# Swaps in a minibinder against an SH3b domain-containing protein

The target is an SH3b domain-containing protein from a Magnetococcales bacterium.

Target sequence: MKKTIQNLLLTSLLLTTSHAIAQEVDEMDIMYGSIRKSEANVRSGPGTQYPILWIYKKFGYPVEIIRKYQSWYQVRDIEGEMGWVYKSLISKRRTTLVGEGKPLVMYKQPDATEPLIKFAPGVILAVDHCTPHLCKIVYGNLSGWVVKKRLEMGVY

Starting binder: QGPFAPIVARVYKEFMENLDPGSAASKYSEAELRDFFEEIQEILEDAGEIKGLSEELAEKLLRAAVSLLQQGASIDTIIDALYDIFPAPPDDSQ

In silico complex, binder last:
Amino acid sequence: MKKTIQNLLLTSLLLTTSHAIAQEVDEMDIMYGSIRKSEANVRSGPGTQYPILWIYKKFGYPVEIIRKYQSWYQVRDIEGEMGWVYKSLISKRRTTLVGEGKPLVMYKQPDATEPLIKFAPGVILAVDHCTPHLCKIVYGNLSGWVVKKRLEMGVY
Amino acid sequence: QGPFAPIVARVYKEFMENLDPGSAASKYSEAELRDFFEEIQEILEDAGEIKGLSEELAEKLLRAAVSLLQQGASIDTIIDALYDIFPAPPDDSQ
């Protein structure tokens, strides 16, 4: 009975002929962003009527913003998973994540002559801007340069 | 081209014309300041669509946000505060 009711509701939701009333989904260039709060529900569609697929649980977790519909963003994460998040839970603050491997060294200068600090894999970093091979990052009161290929999101 | 676009453009023009090089807001690039005003516009227009926010209140909120920027609040702090005023639906607001 539950599955039959869900199937009827899902079939009704798949009817595209009612789009004249609903606002169209905006296609947009890929933008960088991050999770604004300590938790963000990720849903299968742009509305609270759609089931929660998973929850991001880390402030500043990097995402790509790939679509918008009303007050919802469709995001993609470093694992390639896509889902819908309420717009107020997404910041335009550009972040990245340190990839697996050795600790990532941040240098004071782009010529890599003065190491400042090392970051463990999984650390989230704010991105100022990137060149073809390096990114300038901000961590607390420090800023410096890291190798771009060690970063998992928001640097291309 | 939302209903608040003319108000935001006017306030942005006034802000940029009066931007003091010694003020806290002068640390931001023109691009960063434009993005700030555009994000505020999006927040206010979404609020107007859902809750019927008046032009007068939208302008007051915008001018309050600009005042906070001039007083040294960061763009991120101001945007976070605006989203606290207009939060996600209860199931998503945590």

All structures and outcomes described here are computed predictions, not experimental results.

## Step 1: D46T/Y83R

Predicted affinity following D46T/Y83R turns out lower, and the starting design remains the parent. In the parent, helix 2 residue D46 forms a salt bridge with target K87, and helix 4 residue Y83 rests against target R36 and S88. The variant has no reliable pose. Removing an acid and adding a base beside positive residues may both contribute.

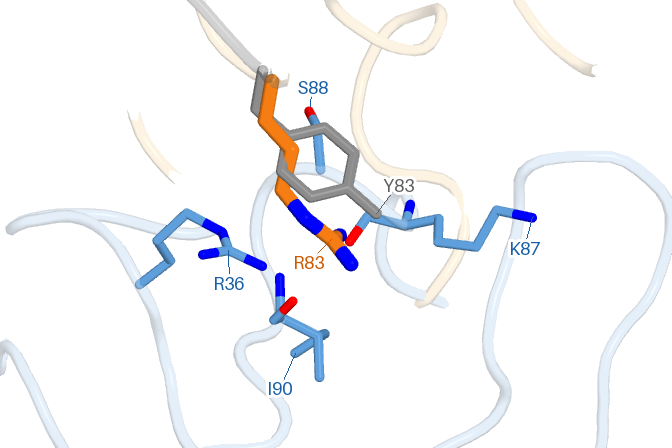
Y83R overlaid on the parent's pose near target R36, K87 and S88, with the old side chain gray, the new one orange and target residues blue. In every panel, a dashed line is a polar contact in that particular model; the description keeps to bonds found in a majority of the models.

## Step 2: D76A/D80L/D92H

The model says D76A/D80L/D92H weakens the interface, so the parent stays. All three aspartates meet target arginines: on helix 4, D76 lies against R93 and D80 pairs with R36 and R93, while loop residue D92 pairs with R43. The variant cannot be placed confidently, plausibly because so much complementary charge is gone.

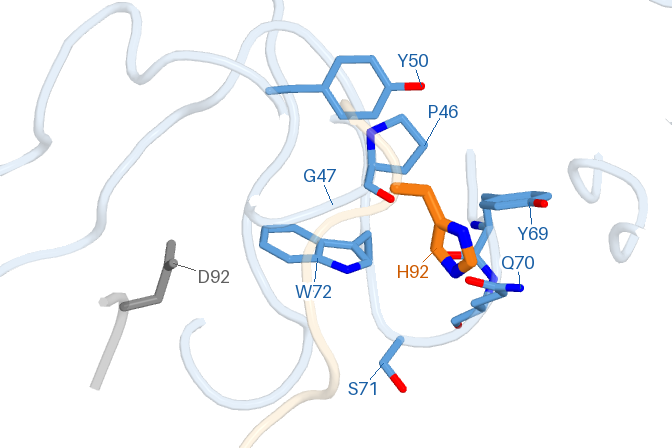
D92H overlaid on the parent's pose, with target Y50, S71 and W72.

## Step 3: E42M/D80E/D92M

With E42M/D80E/D92M, the binder is expected to bind less strongly, and the swaps are dropped. E42, on helix 2, only grazes target Y73 and K87. D80E keeps its charge but lengthens the side chain, and D92M removes the partner of target R43. No dependable pose emerges, and the effects cannot be separated.

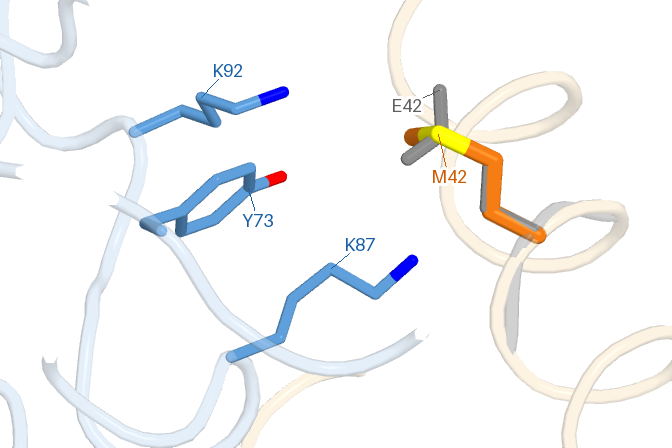
E42M overlaid on the parent's pose, with target Y73, K87 and K92.

## Step 4: A88N

A88N hurts predicted binding and is discarded. Loop residue A88 sits against target Y86 and hydrogen-bonds through its backbone to target S88. The variant's placement is uncertain, and the larger, polar asparagine may fit poorly here.

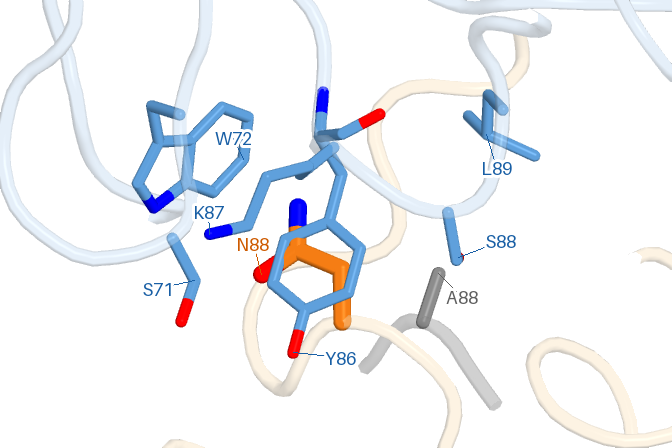
A88N overlaid on the parent's pose, with target W72, Y86 and S88.

## Step 5: I50H/I79D

Predicted affinity following I50H/I79D is about unchanged, and the parent is kept. On helix 2, I50 skims target S71 and Y86, and histidine skims only S71. On helix 4, either residue at 79 scarcely reaches target R36. The pose moves, but both positions appear peripheral.

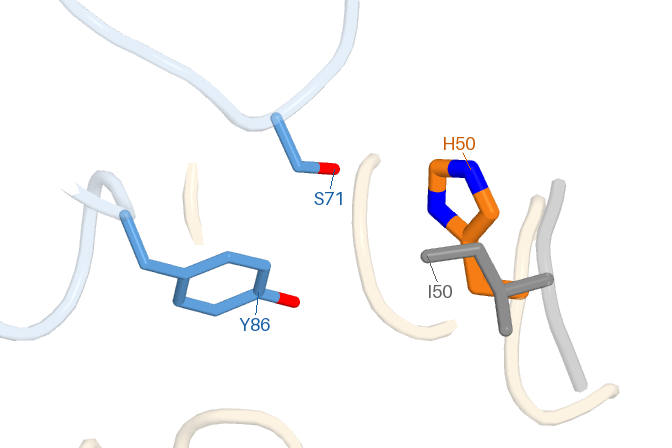
I50H with target S71 and Y86.

## Step 6: A88G

The model says A88G strengthens the interface, making this variant the parent. Glycine gives up alanine's backbone hydrogen bond and only brushes target Y86. As the pose shifts, binder P87 takes over the backbone bond to target S88, D46 hydrogen-bonds to target S71, and D92 settles against target W72. Together with A88N, this suggests that a small, flexible residue lets the loop seat better.

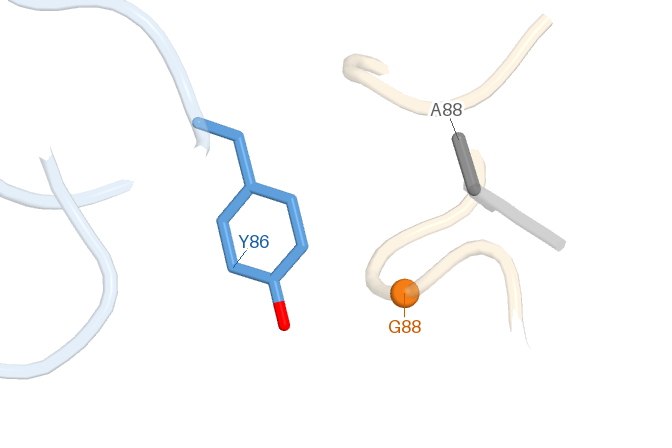
A88G with target Y86, the old binder overlaid on the new pose.

## Step 7: I7L/D76F

With I7L/D76F, the binder is expected to bind more strongly, and both swaps carry forward. Position 7, on helix 1, has no stable target contact before or after. F76 trades aspartate's salt bridge with target R93 for packing against both K92 and R93, whose long side chains can suit an aromatic ring. The pose adjusts, and binder D46 and P89 lose target S71 and T48, respectively. F76 is the likelier contributor, though it is not tested alone.

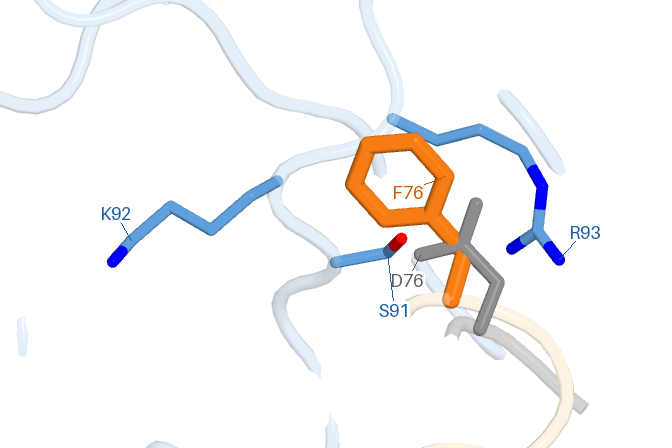
D76F with target S91, K92 and R93.

## Step 8: A31E/S93A

A31E/S93A hurts predicted binding and is not retained. Position 31, on helix 2, makes no lasting target contact in either form. Loop position 93 moves from glancing contacts with target K37, S88 and L89 to equally faint ones with N41 and I55. In the altered pose, binder D91 replaces D92 at target R43 and W72, an exchange that does not obviously explain the loss.

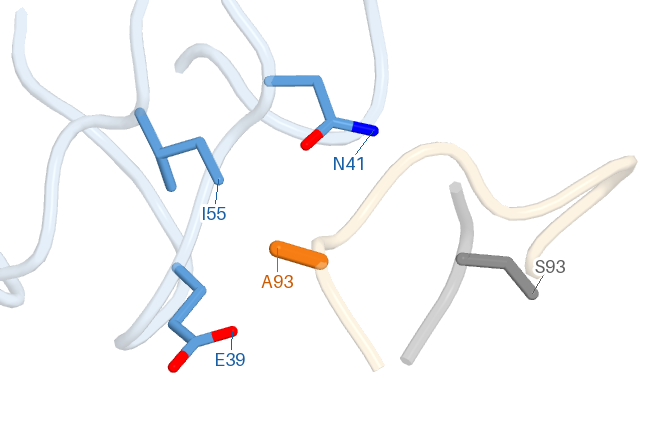
S93A with target E39, N41 and I55, the old binder overlaid on the new pose.

## Step 9: E39M/P89A

Predicted affinity following E39M/P89A turns out much lower, so the parent stands. On helix 2, E39 lightly touches target R36, whereas methionine lightly touches target K92. P89's packing on target Y86 becomes a backbone hydrogen bond. Binder D35 gains a salt bridge to target K92 and S93 packs against target L89, yet these do not compensate. Lost charge or lost proline rigidity could be responsible.

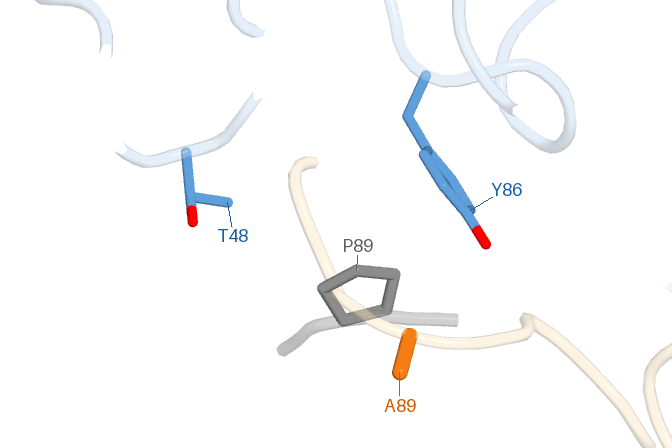
P89A with target T48 and Y86.

## Step 10: S93A

The model says S93A alone leaves the interface about as strong, and the parent is unchanged. Serine's faint contacts disappear as the pose shifts. Binder D91 gains a salt bridge with target R43, while D92 leaves target W72. This neutral result points to A31E, alone or in combination, as the liability in step 8.

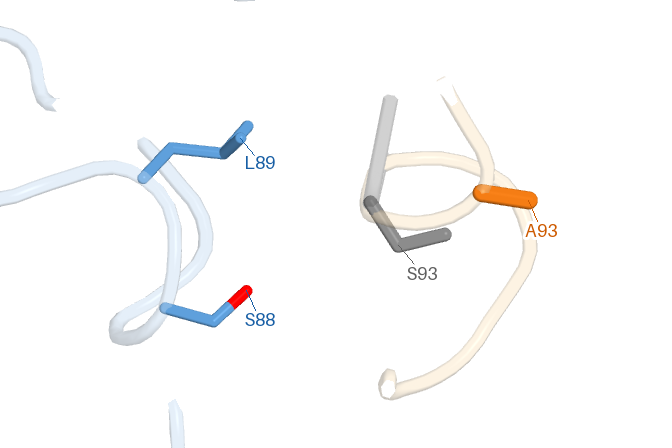
S93A with target S88 and L89.

## Step 11: I75R/T77D/S93A

With I75R/T77D/S93A, the binder is expected to bind far more strongly, and this becomes the parent. On helix 4, position 75 stays without steady target contact, while T77D turns a marginal contact with target R93 into a salt bridge. A93 now packs against target Y86. Since S93A alone is neutral, the gain probably requires a helix 4 swap, with the new charge pair the most direct explanation.

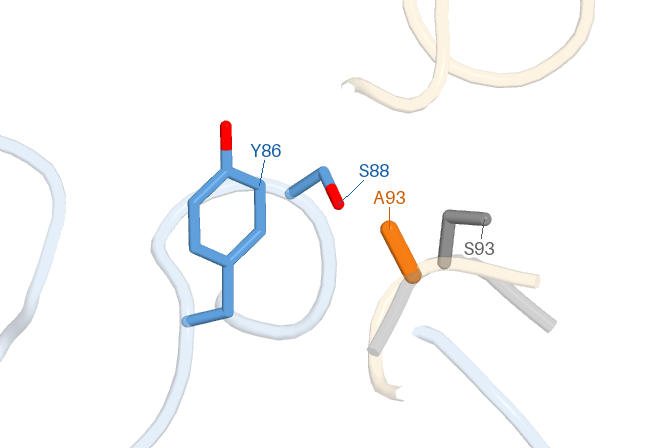
S93A with target Y86 and S88, the old binder overlaid on the new pose.

## Step 12: Y83N

Y83N hurts predicted binding and is set aside. Asparagine keeps tyrosine's contact with target S88 but loses its packing on target R36. In the shifted pose, R36 gains a backbone hydrogen bond with binder D80 and a salt bridge with D84, but loses its bridge to binder E39. The ring may help hold this arginine in place.

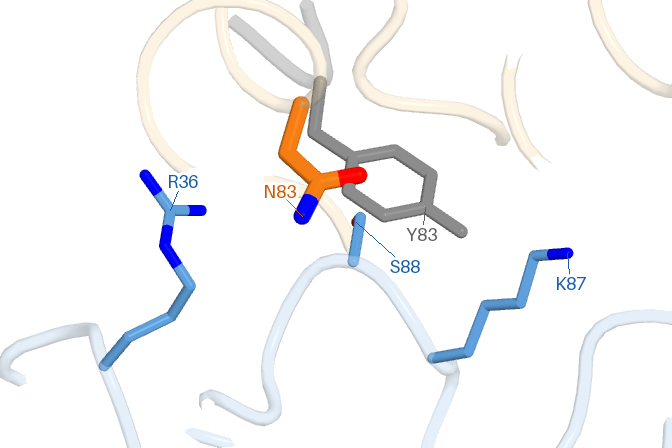
Y83N with target R36, K87 and S88.

## Step 13: F36Y

Predicted affinity following F36Y turns out much lower, and the parent is kept. Neither residue at this helix 2 position touches the target consistently, so contacts do not explain the drop. The pose changes, perhaps because the added hydroxyl disturbs the binder's own packing.

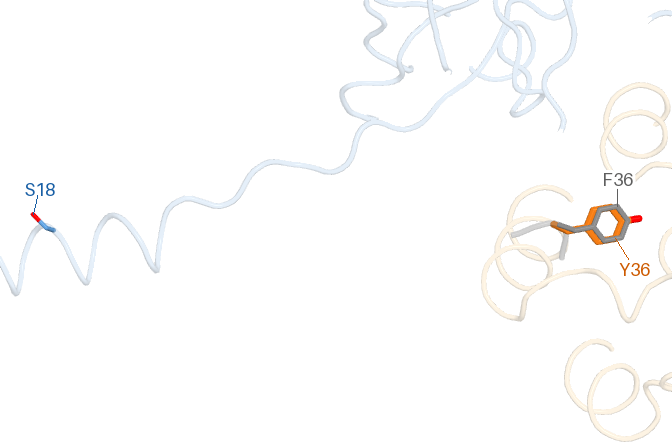
F36Y with target S18.

## Step 14: E39Y/L61M

The model says E39Y/L61M greatly weakens the interface, and neither swap is kept. In this parent, E39 forms a salt bridge with target R36. Tyrosine instead lies against target K92 and hydrogen-bonds to its backbone. Position 61, on helix 3, has no persistent target contact. The pose shifts: binder D84 pairs with R36, and P89 replaces P90 and A93 on target Y86. As in step 9, removing E39's charge accompanies a large loss, though again alongside another swap.

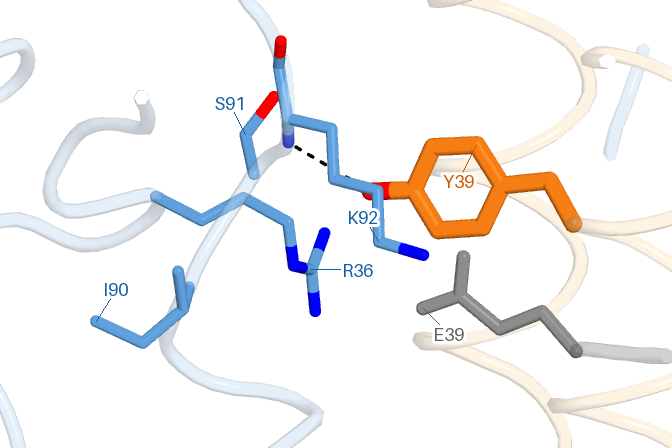
E39Y with target R36, S91 and K92.

## Step 15: L62E/F76Q

With L62E/F76Q, the binder is expected to bind far less strongly, so the parent stays. Glutamine still lies against target K92 and R93, but without a ring. Position 62, on helix 3, has no steady target contact, though a charge there might disrupt the fold. The pose rearranges, adding contacts to target S71, R36 and K87 but separating binder E39 from R36, E42's packing from K87, and P90 from Y86. Either swap could be responsible.

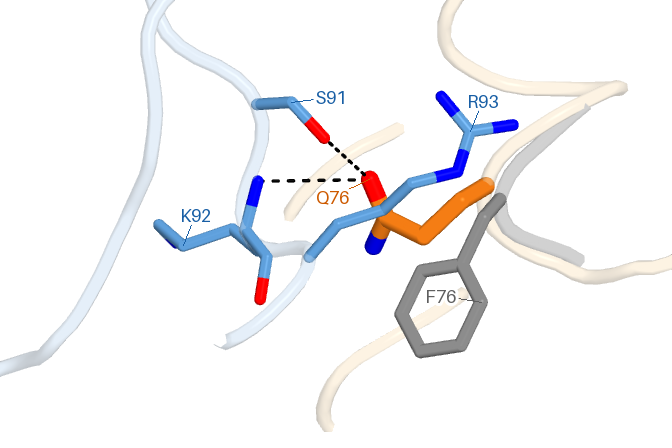
F76Q with target S91, K92 and R93, the old binder overlaid on the new pose.

## The final design and what the target favors

The best design comes from step 11 and carries I7L/I75R/D76F/T77D/A88G/S93A. It is predicted to bind far better than the starting design, with a confidently modelled interface.

Final binder: QGPFAPLVARVYKEFMENLDPGSAASKYSEAELRDFFEEIQEILEDAGEIKGLSEELAEKLLRAAVSLLQQGASRFDIIDALYDIFPGPPDDAQ

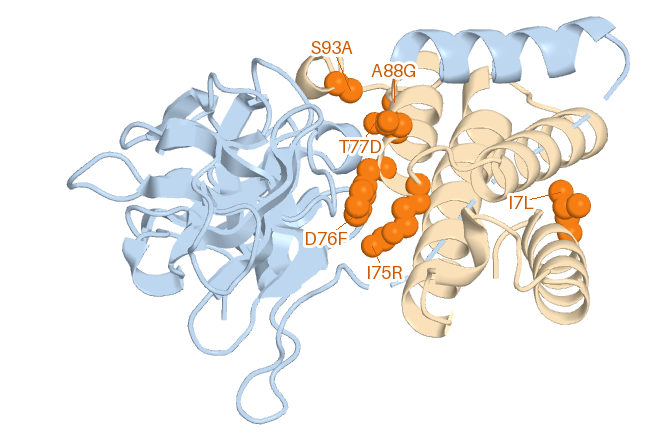
The final complex, with the target pale blue, the binder pale orange and side chains that differ from the start as orange spheres.

The predictions favor an acidic binder face against this target's lysines and arginines. On helix 2, D35 pairs with target K92, E39 with R36, E42 with K68 and K87, and D46 with K87. On helix 4, D77 pairs with target R93, D80 with R36 and R93, and D84 with K37. Aromatic rings appear to complement these charges, with F76 against target K92 and R93, and Y83 against target R36 and S88.

In the loop, the predictions favor glycine at 88, which accompanies a backbone bond from P87 to target S88. Binder P90 and A93 offer compact nonpolar surfaces to target Y86, and acidic D92 engages target N41, R43 and W72.

They disfavor asparagine at 83 or 88 and, on evidence from combined swaps, removing the acids at 39, 46, 80 or 92 or the ring at 76. Positions without target contacts also need care, since even F36Y carries a large predicted cost.